A binder for this site has to solve two chemical problems at once: covering exposed aliphatic and aromatic side chains, and accommodating the acidic and polar groups beside them. The target is a bacterial JAB1/MPN/MOV34 metalloenzyme domain-containing protein, and the binder is a 64-residue helical miniprotein. All structures and binding effects described here are computed, and however reasonable they seem, none has been measured.

Target sequence: MSIAISRLIEAQFLAHAKTCYPHECCGFIAGTQADTTLSKASYYLPCHNTLVEKTRRFLIDPLQYQSAEDRADEEGLAIISIVHSHPDHSHDPSEFDRTHAWPGLSYIIISILEGQVNSYRSWQLREDHSQFDAEDILMEDGG

Starting binder sequence: RRRRRIPRRKLLRLIFIFMGSMPYLTDEEKEEAKEIIKKWAEKHGFSEEELEEIFEEAMEKIER

Modelled complex:
Amino acid sequence: MSIAISRLIEAQFLAHAKTCYPHECCGFIAGTQADTTLSKASYYLPCHNTLVEKTRRFLIDPLQYQSAEDRADEEGLAIISIVHSHPDHSHDPSEFDRTHAWPGLSYIIISILEGQVNSYRSWQLREDHSQFDAEDILMEDGG
Amino acid sequence: RRRRRIPRRKLLRLIFIFMGSMPYLTDEEKEEAKEIIKKWAEKHGFSEEELEEIFEEAMEKIER
Repeated sequence: MSIAISRLIEAQFLAHAKTCYPHECCGFIAGTQADTTLSKASYYLPCHNTLVEKTRRFLIDPLQYQSAEDRADEEGLAIISIVHSHPDHSHDPSEFDRTHAWPGLSYIIISILEGQVNSYRSWQLREDHSQFDAEDILMEDGG
Repeated sequence: RRRRRIPRRKLLRLIFIFMGSMPYLTDEEKEEAKEIIKKWAEKHGFSEEELEEIFEEAMEKIER
């Protein structure tokens, strides 16, 4: 399983994660499913949801999610990835992430340590919801 | 009335996300979200009965 992203999209979600520190960030990636093993990102859409601020946990605002899906559908795209950050923690998914995740989406988790990007990784939840598997990120420089 | 439908799985996903957020929403926020979900489902040709079935399925997934 792989997700292809551009350097522009990478820069956008990393900057967003740094800006939100010490709070978790949220964002969506719209794109296409090239085949059963590869998705391709078209753009990043930051989520400005008050749920993250209220709970101090990553939670998707259902209204922003619905809006993003509807927009992507009108463009011939789909939401392929959900991005969030772990301030002062690793890029590993938590049990909370597992119980709130949907199978088949790419979950990009960004580790921010003391306000700086430490690392990030992409994950997909198994169809039986049992665990996340790491997913390859393919960097596309746009040519 | 539109006849095109999105995959049932997309509506289920939206409802799953909504239900996961419910404990953290005010009553006003819950009602707003429910109304938006109903309108979105209608836009894509889902009946009220289909919507209720999908809500029940999402609730079961949350309990897992």

Each trial makes its swaps in the reference, the best binder so far, which at first is the starting design.

Trial 1 combines I17→D and F18→V, and the modelled interface deteriorates sharply. In the reference, binder I17 lies against target I60, P62 and Y65, with binder F18 also on that proline. The variant cannot be placed reliably, plausibly because a carboxylate and a smaller side chain suit this nonpolar patch poorly.

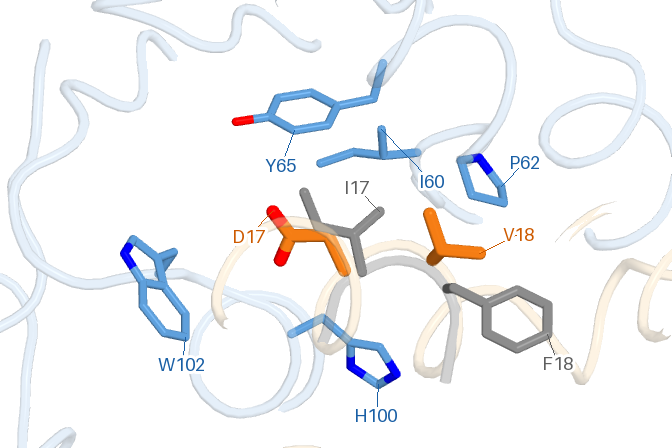
I17→D and F18→V are overlaid on the earlier pose near target I60, P62 and Y65, with old side chains gray, new ones orange and target residues blue. Here and below, any dashes link polar atoms that lie close in one sampled model; only those that persist from model to model count as bonds in the text.

In trial 2, R13→Y with L14→E is predicted to weaken binding. Binder R13 ordinarily touches target Y65, W102 and L105 and forms a salt bridge with target E69, while binder L14 covers target Y65 and Q66. No dependable pose emerges; trading a positive charge for a negative one beside an acidic helix is a likely cause.

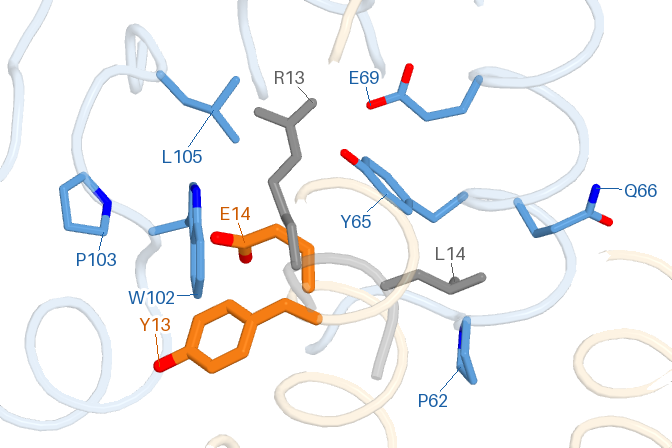
R13→Y and L14→E are overlaid on the earlier pose near target Y65, Q66, E69 and W102.

Trial 3 introduces L12→F, L14→F and K43→F, with a strongly negative predicted effect. The binder's leucines had met target W102, Y65 and Q66, and its lysine had paired with target D70 and E74. Bulky rings may crowd the interface and cannot supply salt bridges, but the pose is too uncertain to assign blame.

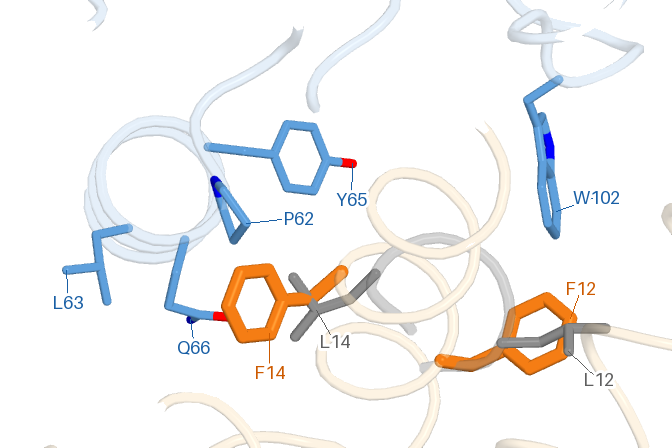
L12→F and L14→F are shown with target Y65, Q66 and W102.

With L12→I and H44→F, the trial 4 variant is predicted to bind more weakly. Binder I12 still touches target W102, and F44 gives up only marginal contacts. Binder K10 gains a salt bridge, but R9 leaves target W102 and E127, and K43 separates from target D70, so the cost may be indirect.

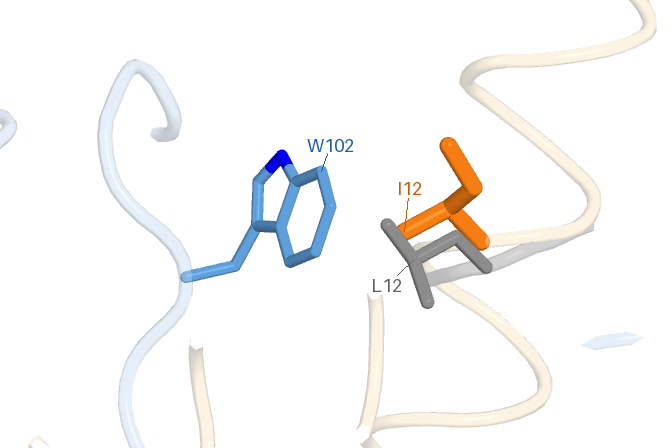
L12→I is shown beside target W102.

Trial 5 pairs K10→I with E29→W and is predicted to weaken binding greatly. Binder E29 had no persistent target contact, whereas K10 paired with target E69. Losing that charge is a reasonable suspect, although the variant's placement is unresolved.

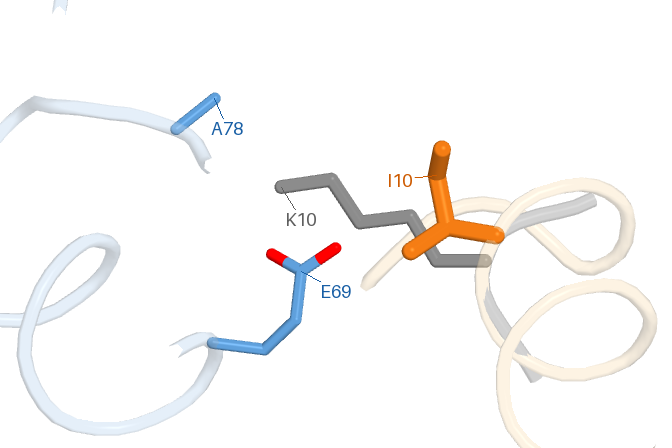
K10→I is overlaid on the earlier pose near target E69 and A78.

For R9→E and I17→L in trial 6, predicted binding is essentially unchanged. Binder position 9 loses its salt bridge to target E127 and its hydrogen bond to the P103 backbone, but hydrogen-bonds to target W102. Binder L17 retains target I60 and Y65 while releasing P62. Both positions seem to have some latitude, and the reference stands.

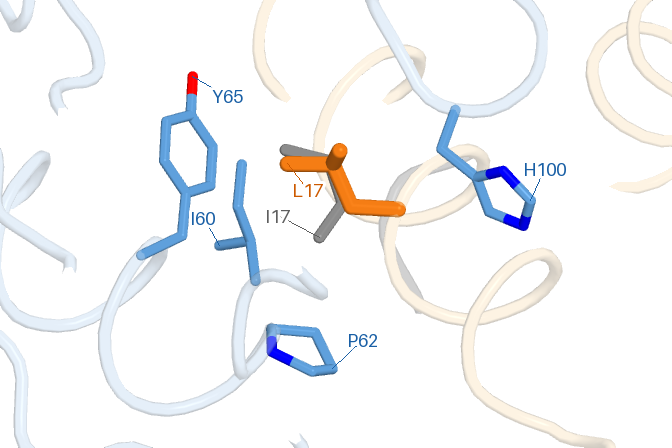
I17→L is shown with target I60, P62 and Y65.

Trial 7 brings G20→H and R64→L, and the modelled interface improves. Where binder G20 only grazed the target, histidine rests on target H100 and hydrogen-bonds to it and to the T99 backbone. Binder L64, replacing an unengaged arginine, lies against target H129 and hydrogen-bonds through its backbone to target R98. These additions apparently outweigh contacts lost along the binder's second helix, and both swaps enter the reference.

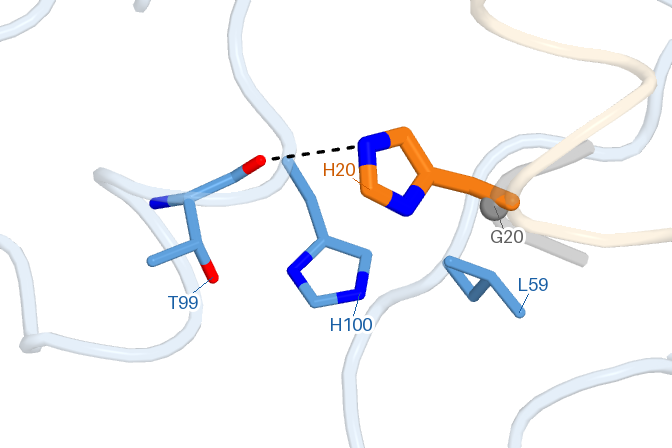
G20→H is shown with target L59, T99 and H100.

In trial 8, K10→Y, L12→F and Y24→W have a markedly negative predicted effect. They remove the salt bridge to target E69 and enlarge the side chains facing target W102, T55 and L59. Lost charge and crowding could both matter, but there is no trustworthy pose to inspect.

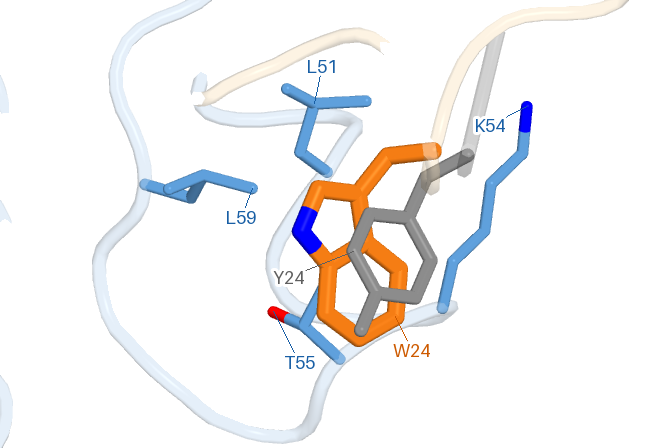
Y24→W is overlaid on the earlier pose near target K54, T55 and L59.

Trial 9, K10→R with A33→V, is predicted to strengthen binding. Binder R10 pairs with target D73 as well as E69 and touches A78, as befits a long side chain with a broad charged tip. Binder V33 covers target P62 and L63, where alanine only brushed the leucine. Either could account for the gain, and both are carried forward.

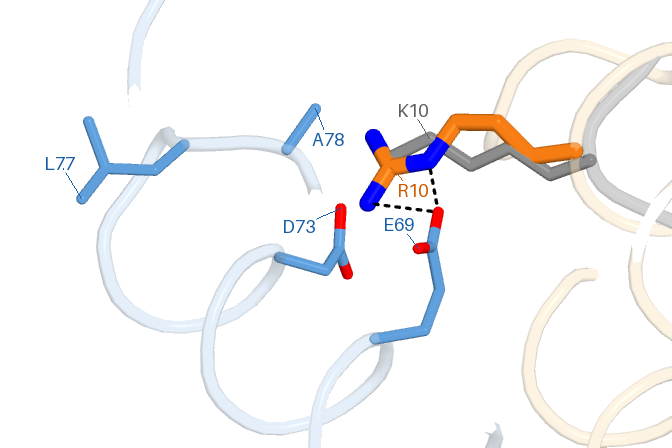
K10→R is shown with target E69, D73 and A78.

With I17→Y and S21→K in trial 10, the variant is predicted to bind far more weakly. Binder Y17 keeps target I60 and Y65, drops P62 and hydrogen-bonds to Y107. Binder K21 extends from target P62 to L51 and L59, while binder F16 and V33 lose contact with target H129 and L63, respectively. A charge in such nonpolar surroundings may be costly.

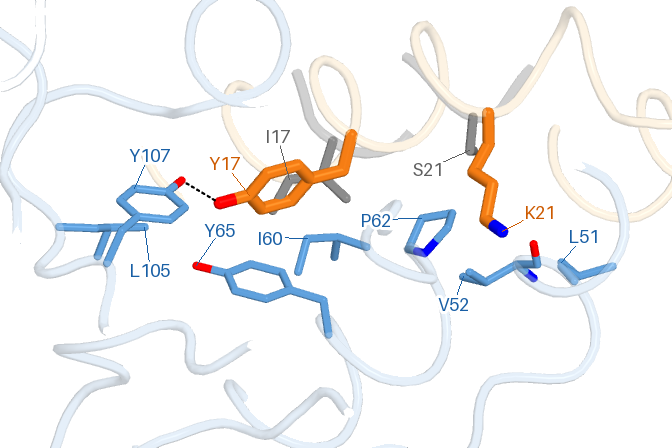
I17→Y and S21→K are shown with target L51, I60, P62, Y65 and Y107.

The swaps of trial 11, I6→R and I36→Q, are predicted to weaken binding. Binder R6 finds no lasting partner, although isoleucine had grazed target D73, and position 36 moves from target Q66 to L63. Binder K43 also loses its salt bridge to target D70. Merely putting a positive charge near the acids appears insufficient.

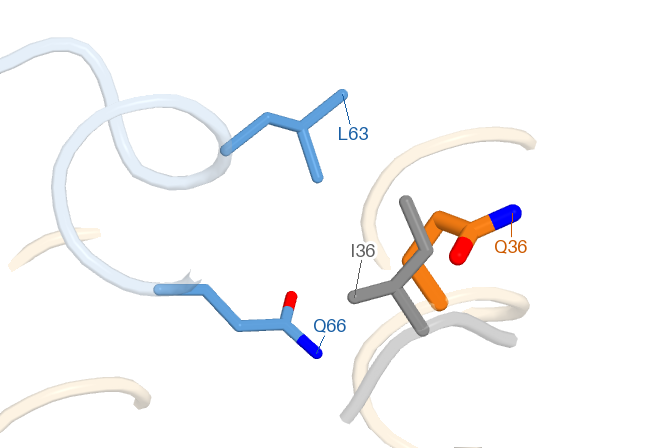
I36→Q is shown with target L63 and Q66.

Trial 12 makes L12→A and E32→N, and the modelled interface deteriorates. Binder A12 still reaches target W102, and N32 loses only a faint contact with target L63. The contacts explain little, though a methyl group presumably covers less of the indole than leucine does.

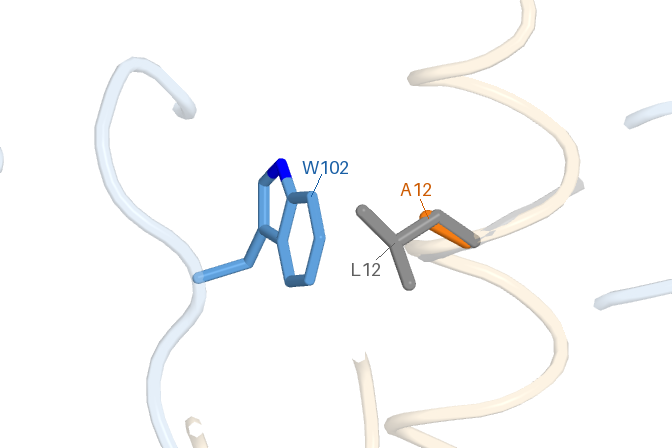
L12→A is shown beside target W102.

In trial 13, I6→Y, I17→Y and L25→Q together have a positive predicted effect. Binder Y6 settles against target D73, Y17 spans target I60, P62 and Y65, and Q25 remains peripheral. Binder R10 shifts its salt bridge from target E69 to D70. The larger rings may add useful surface, and all three swaps join the reference. Tyrosine at 17 is thus acceptable here, which casts suspicion on S21→K, or that particular pairing, in trial 10.

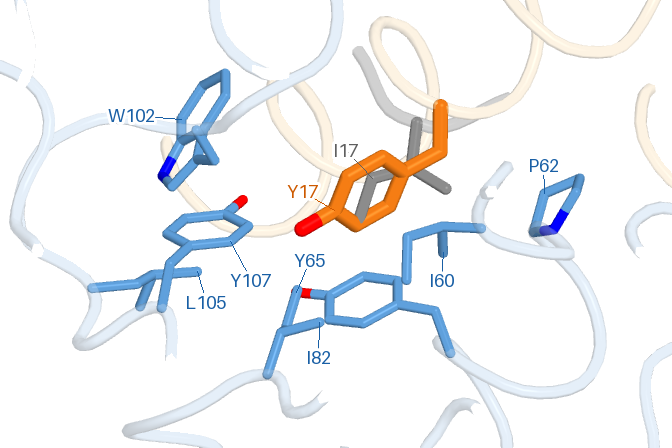
I17→Y is shown with target I60, P62, Y65 and Y107.

Trial 14 combines R13→G with I36→V and is predicted to weaken binding severely. Binder G13 scarcely reaches target W102 and abandons Y65, L105 and the E69 salt bridge, whereas binder V36 keeps target Q66 and adds L63. The missing arginine is the likelier cause, even though binder R10 now pairs with target E69.

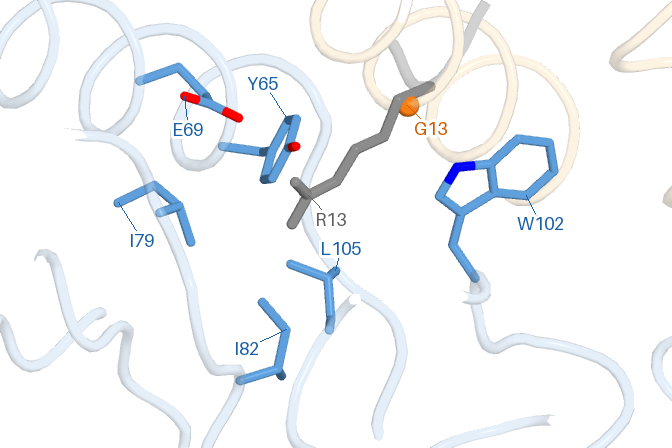
R13→G is shown with target Y65, E69, W102 and L105.

After L14→F and H20→Y in trial 15, the modelled interface deteriorates substantially. Binder F14 retains the leucine's partners, target P62, Y65 and Q66, but Y20 makes none of the histidine's contacts with target T99 and H100. The binder shifts, and its R10 releases target E69 and D70. Tyrosine seems a poor substitute for imidazole here, though the bulk at 14 may also drive the movement.

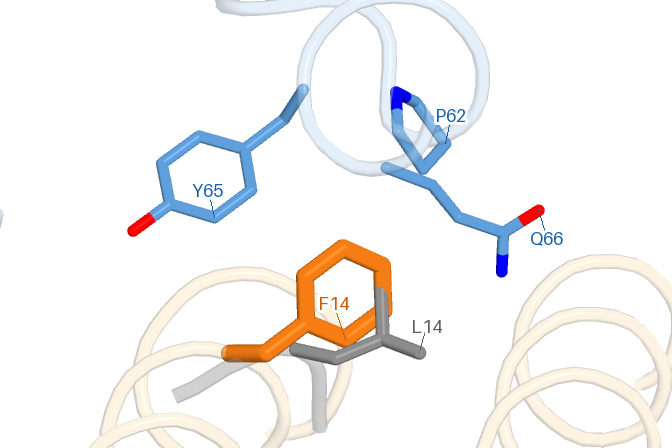
L14→F is shown with target P62, Y65 and Q66.

The trial 16 variant, bearing R10→A and K61→M, is predicted to bind much more weakly. Binder position 10 loses target E69 and D70, and position 61 loses target W102 and its hydrogen bond to H129. The pose changes, bringing binder A10 against target H129 and breaking the hydrogen bond from binder H20 to target H100. The two basic residues may jointly help to orient the binder.

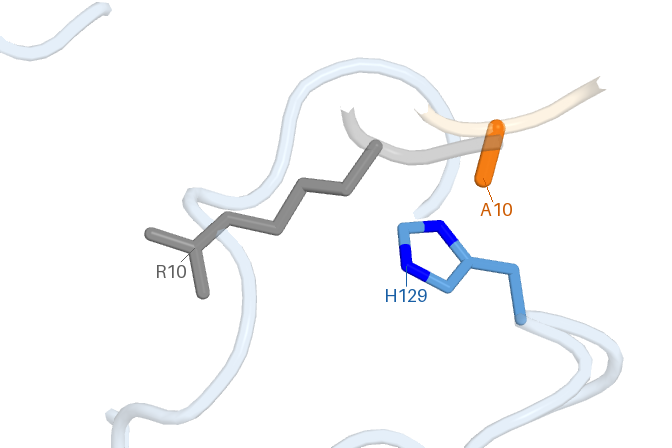
R10→A is shown near target H129, with the old binder overlaid on the new pose.

For R13→N and I36→V in trial 17, the predicted effect is strongly negative. Binder N13 touches and hydrogen-bonds to target Y65 and W102, yet loses L105 and the E69 salt bridge; binder V36 exchanges target Q66 for L63. A short neutral amide apparently cannot replace arginine's reach and charge, although the valine, shared with trial 14, could contribute to both results.

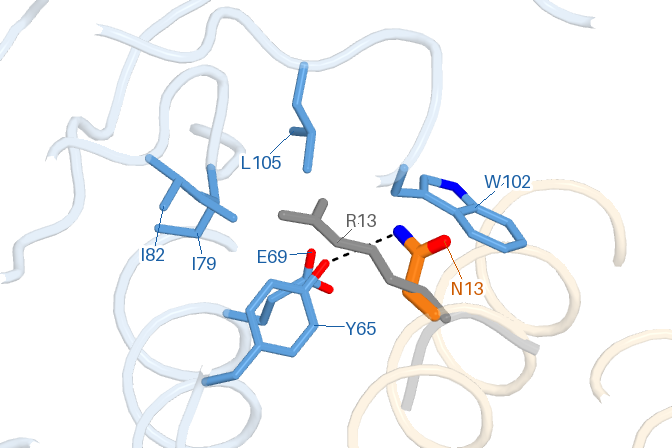
R13→N is shown with target Y65, E69, W102 and L105.

Trial 18 applies Y17→I and I36→A, which are predicted to weaken binding. Binder I17 touches the same target I60, P62 and Y65 as tyrosine, while A36 replaces packing on target Q66 with a backbone hydrogen bond. Binder R10 trades target D70 for E69, and binder K61 stops packing against target H129. Smaller side chains may bury less surface, but their effects cannot be separated.

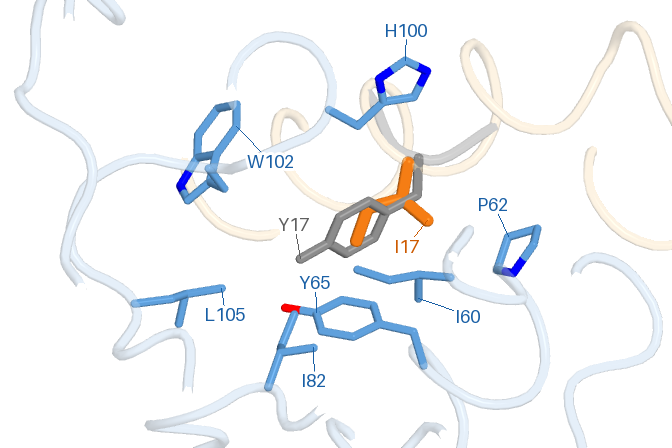
Y17→I is shown with target I60, P62 and Y65.

The best design overall comes from trial 13 and carries I6→Y, K10→R, I17→Y, G20→H, L25→Q, A33→V and R64→L. Its interface is modelled with confidence, and it is predicted to bind far more tightly than the starting design.

Final binder sequence: RRRRRYPRRRLLRLIFYFMHSMPYQTDEEKEEVKEIIKKWAEKHGFSEEELEEIFEEAMEKIEL

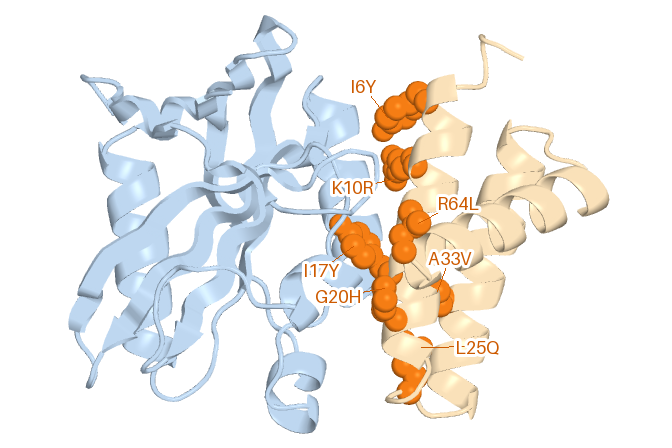
The final complex is shown with the target pale blue, the binder pale orange and side chains that differ from the start as orange spheres.

Since swaps always come in groups, the preferences at individual positions remain inferences. The predictions favor a first helix with arginines at binder positions 10 and 13 facing target E69 and D70, the latter arginine also lying across target Y65, W102 and L105. They favor leucine at binder 12 and 14, alongside the retained F16, to cover target W102 and Y65, and tyrosine or a sizeable aliphatic residue at 17 over target I60, P62 and Y65. Around this core, the favored binder places H20 against target T99 and H100, V33 on P62 and L63, I36 on Q66, Y6 on D73, and K61 and L64 by H129. The predictions argue against removing the positive charge at binder 10 or 13, placing a charge at 17 or 21, putting phenylalanine at 12 or 14, and shrinking the side chain at 12 or 36.